Client: What is the target, and what is the nanobody up against?

Consultant: The target is an Rv3235 family protein from Saccharothrix, and the stretch modelled here may be only one domain of it. The binder is a nanobody of 121 residues. Both chains are numbered sequentially from their first residue.

Client: These are the starting sequences.
Target: MDARHFLFPLVEALSGRRPPRQLSGAFAPRALTTVAAAATPTRTRLGRYRLCHVSPDAAELAGTLHMPTKVRAFAARVERQGSRWHCTEFHLLP
Starting nanobody: QVQLVESGGGSVQAGGSLRLSCAASGVTGSIVYMGWFRQAPGKQREFVAAIIVALGESYYADSVKGRFTITRDNAKNTMYLQMDSLKPEDTAVYYCNAVIWPGGKTLEQYWGQGTQVTVSS

Predicted complex (target, then binder):
């Protein structure tokens, strides 16, 4: 599972370059709600990140997002449901 | 129950140093993030510094870069903020924050009660 499959569309949505609703095929409703609430028409860049599998069917992501005035940490959970992986939780950390 | 306890606050003259500690107890899962925030009277709470545990990386607000250093003792679930070259503008209540996967699927966030730092001219 390649974490960039989730993180690149996420960063586009957070920076206002993609409507958050376009992520609905890969993001669960709870995660999508968090992305929509955090999205702003400002530049956001993906920083460093790490993916850690907690089981064959679940992984945790943590990393940074760089905004014009600040750096924010994020955490996310991805789970395999059938043959597809989905982001089930996304959080911007304080 | 997770609890965060700050210590090490106090009063110093400008140019002085303080070391803050935040001890986390009752942790049953993985700590994702530990950080420090501060709030001066009449201002919004602002980010100071954090460690992202999975990355082993620290990051800082621009206003404290080069003066403050955050470290963590993994064995004790304790985080430290070394504050050097303190300025009157650093006067605030400093809050410890931790973000934890508590063994379930839902991420949880915890805050300490805060510790006062006062820097005199």
């Amino acid at each position: 599972m390649d974490a960039r499959h989730f993180l690149f569309p996420l960063v586009e949505a957070l920076s206002g370059r993609r409507p958050p609703r376009q992520l609905s095929g890969a993001f669960a409703p709870r995660a999508l709600t968090t992305v929509a609430a955090a999205a702003t028409p400002t530049r956001t860049r993906l920083g460093r990140y790490r993916l850690c599998h907690v089981s064959p069917d679940a992984a945790e992501l943590a990393g940074t997002l760089h905004m014009p005035t600040k750096v924010r940490a994020f955490a996310a959970r991805v789970e395999r449901q059938g043959s597809r992986w989905h982001c089930t939780e996304f959080h911007l950390l304080p | 129950q997770v609890q965060l306890v700050e210590s090490g606050g106090g009063s110093v003259q400008a140019g002085g140093s303080l070391r803050l500690s935040c001890a986390a107890s009752g942790v049953t899962g993985s700590i994702v993030y530990m950080g420090w925030f501060r709030q001066a009277p009449g201002k919004q709470r602002e980010f100071v510094a954090a460690i992202i545990v999975a990355l082993g990386e620290s990051y800082y607000a621009d206003s404290v870069k080069g003066r403050f250093t955050i470290t963590r003792d993994n064995a004790k679930n304790t985080m430290y903020l070394q504050m050097d070259s303190l300025k009157p503008e650093d006067t605030a209540v400093y809050y410890c924050n931790a973000v934890i996967w508590p063994g379930g699927k839902t991420l949880e966030q915890y805050w300490g009660q805060g510790t006062q730092v006062t820097v005199s001219s």
Where does the nanobody sit?

Consultant: It sits mostly on target strands, with the target's last residue, Pro94, at one edge. The site mixes charge (Arg48, Arg50, Arg72, Arg77, Glu60, Glu89) with small or greasy residues (Ala73, Ala75, Val71, Leu93). In the starting model, CDR2 covers the Arg48 side. CDR3 lies over Ala75, Arg77, Glu89 and Leu93, and Tyr33 of CDR1 reaches Ala73, Leu93 and Pro94. Everything said here about structure or binding comes from computer prediction; none of it has been measured.

Client: Start with Tyr59 in CDR2. What does Tyr59Pro do?

Consultant: It is a far poorer predicted binder, so the starting nanobody remains the working design. Tyr59 lies against the target's Thr64, Val71 and Ala73. With proline, the prediction settles on no reliable placement, so there are no new contacts to compare. A likely reason is that proline removes the aromatic ring and stiffens the backbone.

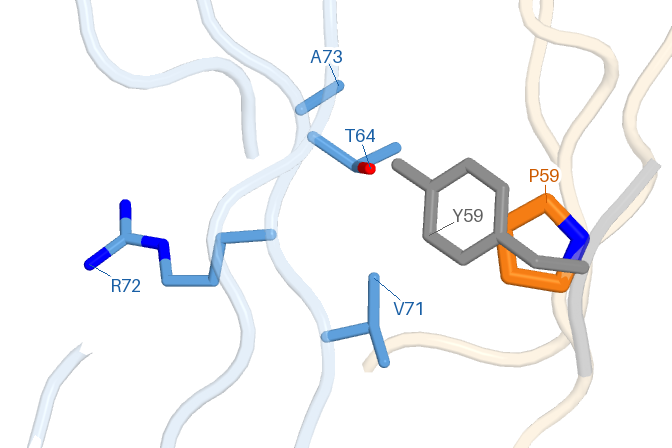
Tyr59Pro, with the old side chain in gray, the new one in orange and the target's Thr64, Val71, Arg72 and Ala73 in blue. Each close-up shows one of several predicted models, with close polar atoms joined by dashes; the description keeps to bonds found in a majority of the models.

Client: Now CDR3. How does Leu107His fare?

Consultant: This variant underperforms in silico by a wide margin, and the working design is unchanged. Leu107 rests on the target's Ala75 and His91. Once histidine replaces it, the model again gives no trustworthy pose. Perhaps a more polar ring is a bad match for a spot that held a compact, greasy side chain.

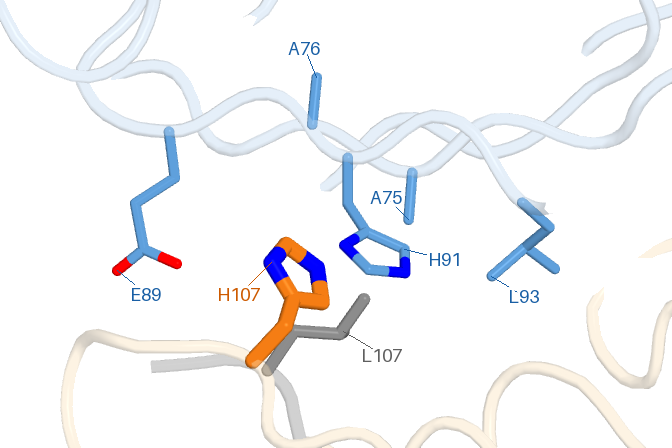
Leu107His, shown with the target's Ala75, Ala76, Glu89, His91 and Leu93.

Client: Back in CDR2, what about Glu57Asp?

Consultant: It comes out about level with the working design, which therefore stays in place. Glu57 forms a salt bridge with the target's Arg48, and Asp57 forms one too. The shared negative charge probably explains the similar result. Nearby, the binder's Ile52 also picks up contact with Thr64, with no clear predicted benefit.

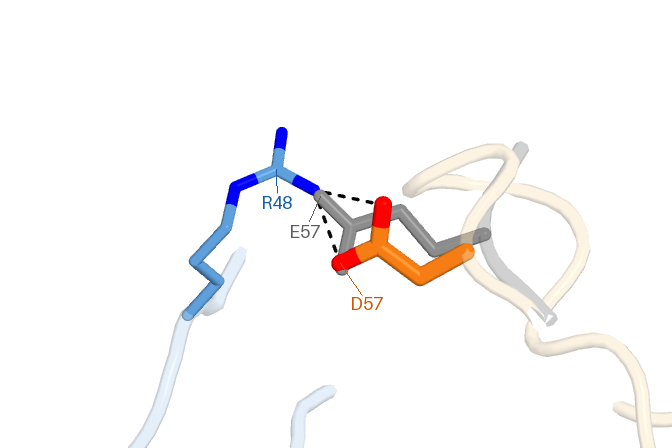
Glu57Asp, shown with the target's Arg48.

Client: Next, Glu108Gln in CDR3.

Consultant: That change is predicted to boost binding, and the variant becomes the working design. The contacts don't say why: neither Glu108 nor Gln108 holds a steady contact with the target. The change does remove a negative charge from the loop, but how that helps is not visible in the model.

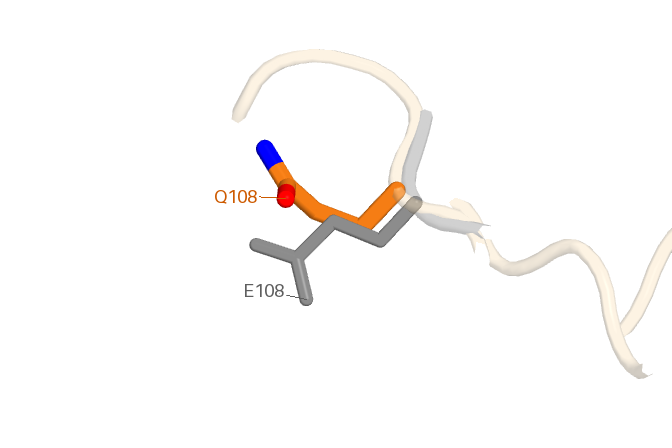
Glu108Gln, where no target residue is close enough to be drawn.

Client: On that background, take two changes together: Tyr59Asp in CDR2 and Thr106Asp in CDR3.

Consultant: The pair is expected to hurt binding badly, and the working design does not move. Tyr59 had been resting on the target's Val71, which Asp59 hardly reaches. Thr106 had hydrogen bonds to the target's Arg30 and Glu89, whereas Asp106 puts a negative charge close to Glu89. Repulsion there is a plausible contributor, but the two changes can't be separated.

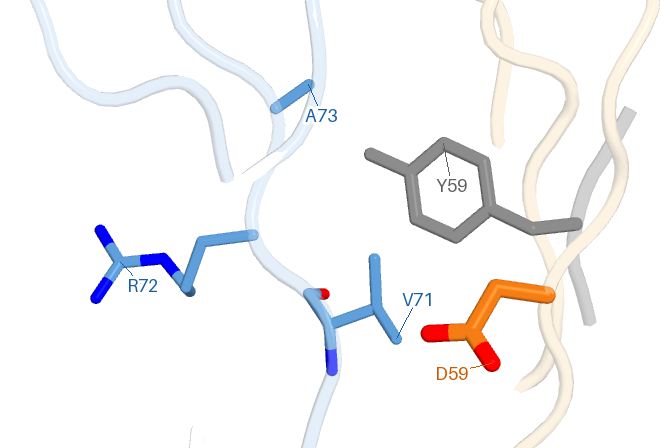
Tyr59Asp, shown with the target's Val71, Arg72 and Ala73.

Client: Leu107 again, this time as Leu107Asp?

Consultant: A large predicted loss, so the working design carries on as before. Leu107 packs against the target's Ala75 and His91, and its backbone hydrogen-bonds to Glu89. Asp107 keeps none of this and only grazes Arg30. Contacts elsewhere go too, including the hydrogen bond from the binder's Ser30 to Glu60. Swapping a greasy side chain for a charged one is the likely trigger.

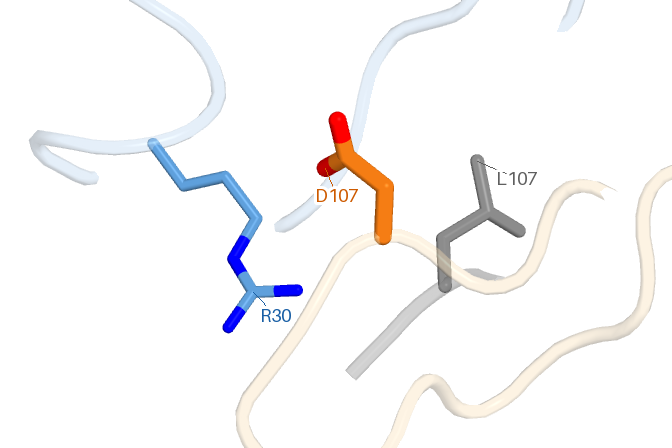
Leu107Asp, with the old binder laid onto the new pose and the target's Arg30 drawn.

Client: Another pair: Ile52Val in CDR2 with Gln109Asn in CDR3.

Consultant: Together they make a better predicted binder, and both go forward in the new working design. Oddly, the direct contacts get lighter. Ile52 packed on the target's Ala73, while Val52 just brushes Ala62, Thr64 and Ala73. Gln109 packed on Pro94, and Asn109 only skims it. Both new side chains are smaller, which may ease the fit, but the contacts don't establish that or show which change matters.

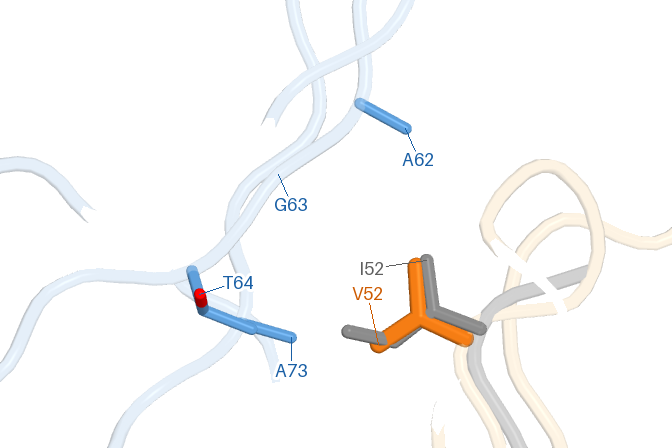
Ile52Val, shown with the target's Ala62, Gly63, Thr64 and Ala73.

Client: What does Val99Tyr do in CDR3?

Consultant: It outperforms the working design by a large predicted margin and takes its place. Val99 had only light contact with the target's Leu93 and Pro94; Tyr99 packs firmly on both. The binder's Phe47 now reaches Pro94, and Tyr59 gains contact with Arg72 and a hydrogen bond to the backbone of Pro94. Some contacts are given up, Leu55 with Arg50 and Leu107 with Ala75. The larger aromatic surface probably suits this greasy edge.

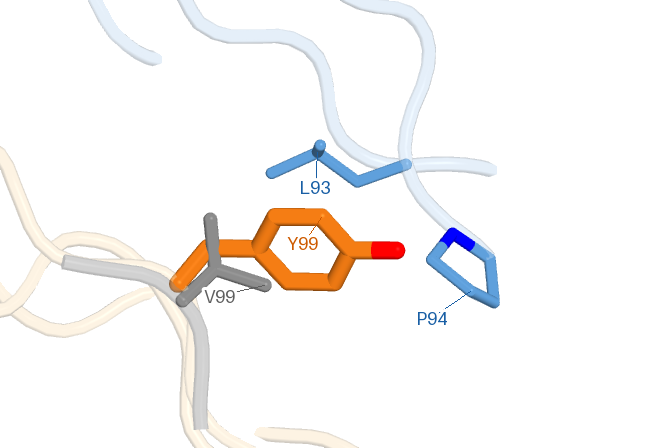
Val99Tyr, shown with the target's Leu93 and Pro94.

Client: And if position 99 is aliphatic again, but bigger than valine: Tyr99Ile?

Consultant: Far poorer in the predictions, so Tyr99 stays in the working design. Ile99 still packs on the target's Leu93 and Pro94, so touching those two residues is not enough. Around it, the binder's Tyr33 and Phe47 lose Pro94, and Ser30 loses its hydrogen bond to Glu60. The missing aromatic ring is the likeliest cause.

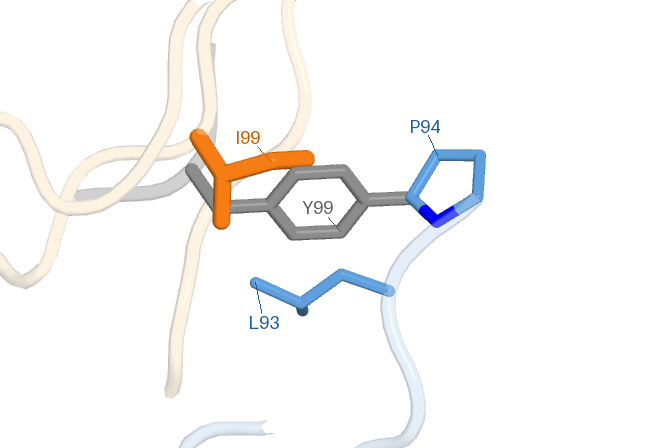
Tyr99Ile, shown with the target's Leu93 and Pro94.

Client: Turn to CDR1. What about Tyr33Arg?

Consultant: There is no clear predicted difference, and the working design stands. Tyr33 packs on the target's Ala73, Leu93 and Pro94. Arg33 keeps Leu93 and hydrogen-bonds to the backbone of Pro94. The binder's Val32 gains Ala75, but Phe47 and Tyr59 lose their contacts with Pro94 and Arg72. Arginine is long and can hydrogen-bond, which may offset the lost ring.

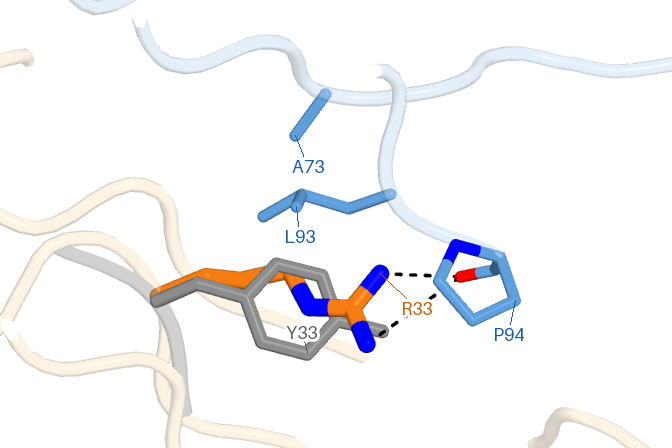
Tyr33Arg, shown with the target's Ala73, Leu93 and Pro94.

Client: Now Val52Arg in CDR2 together with Tyr99Phe in CDR3.

Consultant: This double variant is a poorer predicted binder, and neither change is kept. Arg52 actually makes more contact than Val52 did, packing on the target's Thr64 and Ala73 and hydrogen-bonding to the backbone of Val71. Phe99 still packs on Leu93 and Pro94. Meanwhile the binder's Tyr33 loses Ala73, Phe47 loses Pro94 and Tyr59 loses Val71. The bulk of Arg52 may disturb its neighbors, though the blame can't be divided between the two changes.

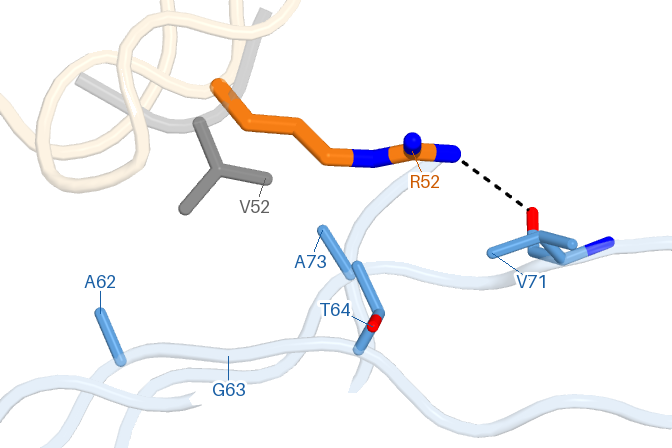
Val52Arg, shown with the target's Ala62, Gly63, Thr64, Val71 and Ala73.

Client: Consider Glu57Ser in CDR2 with Gln108Glu, which puts the original residue back at 108.

Consultant: The two together are predicted to diminish binding, leaving the working design as it is. Glu57 has a salt bridge with the target's Arg48 and a hydrogen bond to Thr64. Ser57 manages only a hydrogen bond to Arg48, since it carries no charge. Position 108 has no steady target contact with either residue. Losing the salt bridge is a reasonable explanation, but the return of Glu108 could also contribute.

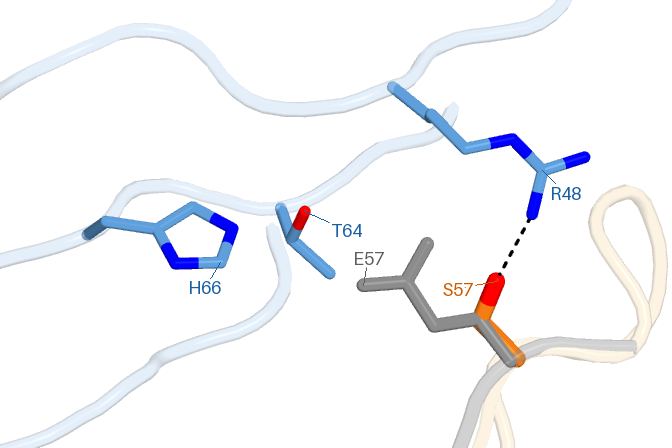
Glu57Ser, shown with the target's Arg48, Thr64 and His66.

Client: How about Tyr59Leu with Thr106Trp?

Consultant: The predictions put it roughly even with the working design, which is retained. Tyr59 packs on the target's Val71, Arg72, Ala73 and Pro94 and hydrogen-bonds to the backbones of Ala73 and Pro94; Leu59 keeps only Val71. In CDR3, Thr106 has a hydrogen bond to Glu89, while Trp106 spreads over Arg30, Glu89 and His91. The broad new surface at 106 may make up for what is lost at 59.

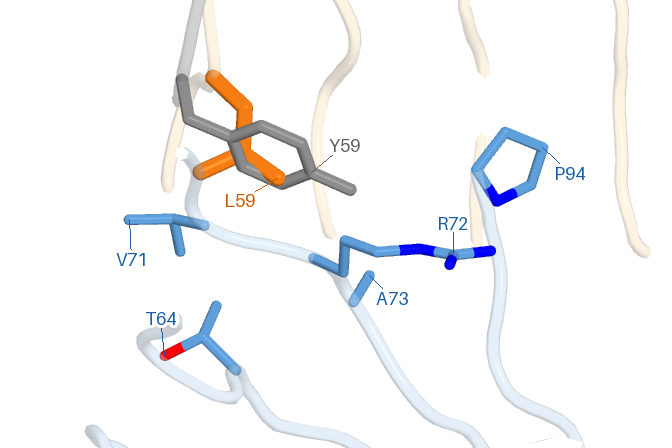
Tyr59Leu, shown with the target's Thr64, Val71, Arg72, Ala73 and Pro94.

Client: Position 99 once more: Tyr99Met?

Consultant: Binding is expected to suffer heavily, and the working design keeps its tyrosine. Met99 packs on the target's Leu93 and Pro94, just as Tyr99 does. What disappears is nearby: the binder's Phe47 loses Pro94, and Tyr59 loses Arg72 and its hydrogen bond to the backbone of Pro94. A flexible, greasy chain apparently does not replace the aromatic ring.

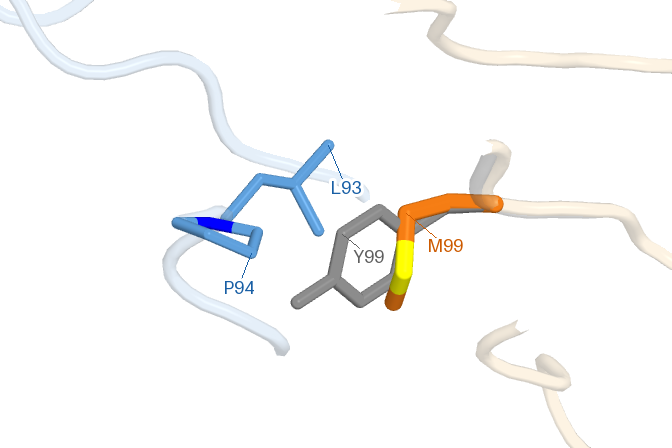
Tyr99Met, shown with the target's Leu93 and Pro94.

Client: Two changes in CDR2, then: Val52Pro and Glu57Trp.

Consultant: They bring a large predicted loss, and the working design remains. Pro52 touches the target's Thr64 and Ala73 only lightly, much as Val52 did. Trp57 packs on Thr64 but gives up the salt bridge with Arg48, and the binder's Tyr59 loses Arg72. The lost charge at 57 probably matters, but a stiffer backbone at 52 might too, and nothing here separates them.

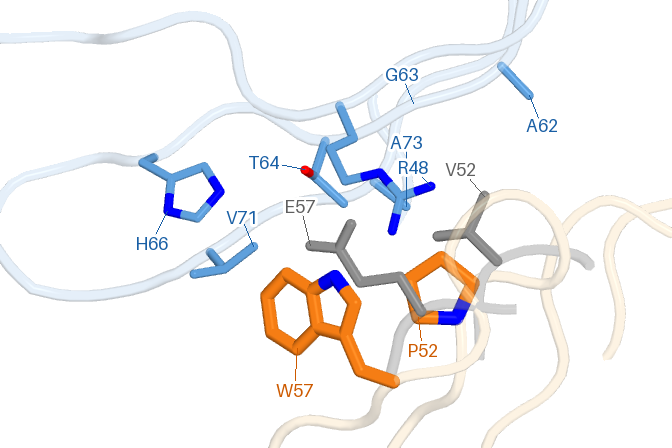
Val52Pro and Glu57Trp, shown with the target's Arg48, Ala62, Gly63, Thr64, His66, Val71 and Ala73.

Client: What if Leu107 becomes something greasy but much larger, Leu107Trp?

Consultant: It is a much poorer predicted binder, and Leu107 is kept. In the working design, Leu107 packs on the target's His91 while its backbone hydrogen-bonds to Glu89. With tryptophan, the model finds no dependable pose. Size is the natural suspect, as the greasy character is still there.

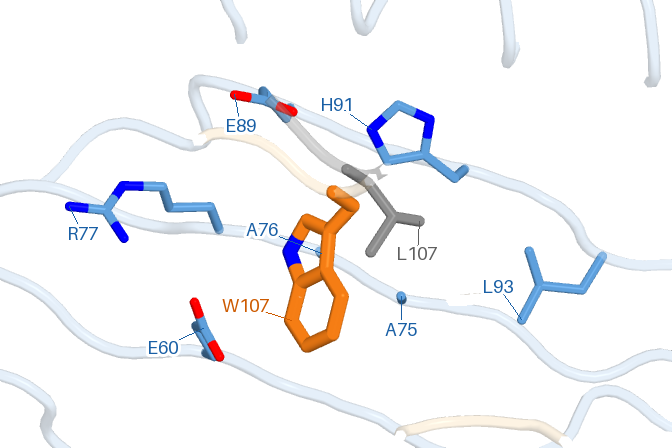
Leu107Trp, shown with the target's Glu60, Ala75, Ala76, Arg77, Glu89, His91 and Leu93.

Client: And in CDR1, Ser30Pro with Tyr33Asn?

Consultant: The combination underperforms in silico, so the working design is not replaced. Ser30 hydrogen-bonds to the target's Glu60; Pro30, with no hydroxyl, merely grazes it. Tyr33 covers Ala73, Leu93 and Pro94, but the smaller Asn33 holds only Leu93. The binder's Val32 gains Ala75, while Tyr59 loses Arg72. Both changes shed contact, and their shares of the loss are unknown.

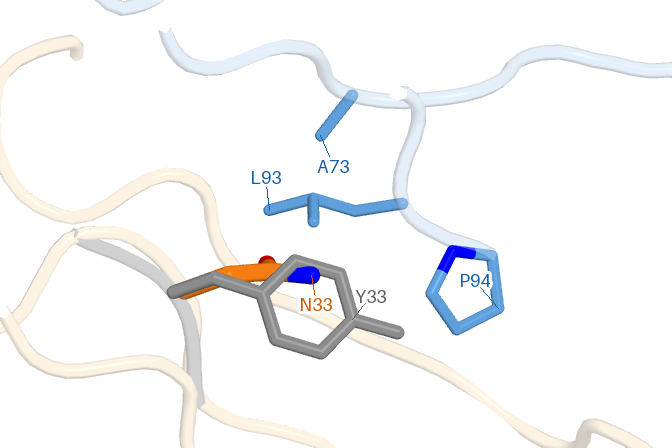
Tyr33Asn, shown with the target's Ala73, Leu93 and Pro94.

Client: So which design comes out on top?

Consultant: The one carrying Ile52Val, Val99Tyr, Glu108Gln and Gln109Asn. It is a far better predicted binder than the starting nanobody, and its modelled interface is confident.
Final nanobody: QVQLVESGGGSVQAGGSLRLSCAASGVTGSIVYMGWFRQAPGKQREFVAAIVVALGESYYADSVKGRFTITRDNAKNTMYLQMDSLKPEDTAVYYCNAYIWPGGKTLQNYWGQGTQVTVSS

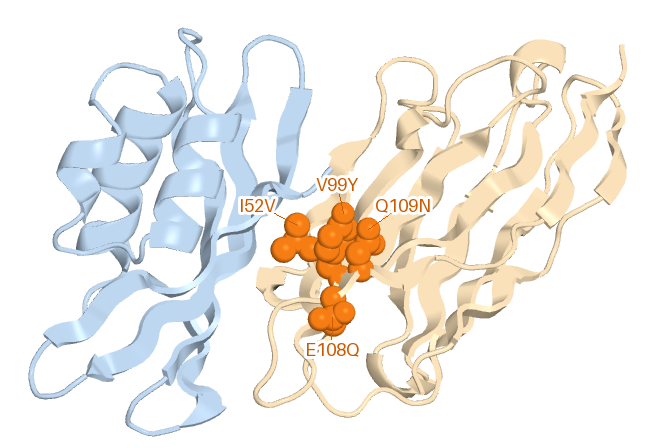
The whole final complex, with the target in pale blue, the binder in pale orange and the side chains that differ from the start as orange spheres.

Client: What, then, does this target want from a binder?

Consultant: At the Leu93 and Pro94 edge, the predictions favor an aromatic side chain at position 99. Tyrosine does far better than valine, isoleucine or methionine; phenylalanine was seen only alongside Val52Arg, so its own merit is open. Tyr33 helps cover the same edge, where arginine looks equally acceptable. Asparagine there appeared only in a poorer pair.

Position 107 calls for leucine: histidine, aspartate and tryptophan are all far worse, which argues against both polarity and bulk. Facing Arg48, position 57 favors a negative charge, and aspartate serves about as well as glutamate. Serine and tryptophan fared worse there, though always with a second change.

At 59, tyrosine is a sound choice and proline one to avoid. Leucine held level only with Trp106 beside it, and aspartate failed in a pair that also placed an acid near Glu89. A small valine at 52 is compatible with the best design, while arginine and proline there came in poorer pairs. Ser30 and Thr106 offer useful hydrogen bonds to Glu60 and Glu89, and Trp101 covers a wide patch from Glu60 to Glu89, though no change tested it.

Glutamine at 108 is favored over glutamate for reasons the contacts don't reveal, and the separate value of Asn109 is unknown. The broader lesson is that contact alone is a poor guide: Ile99 and Met99 touch the same target residues as Tyr99, yet are predicted to bind far less well.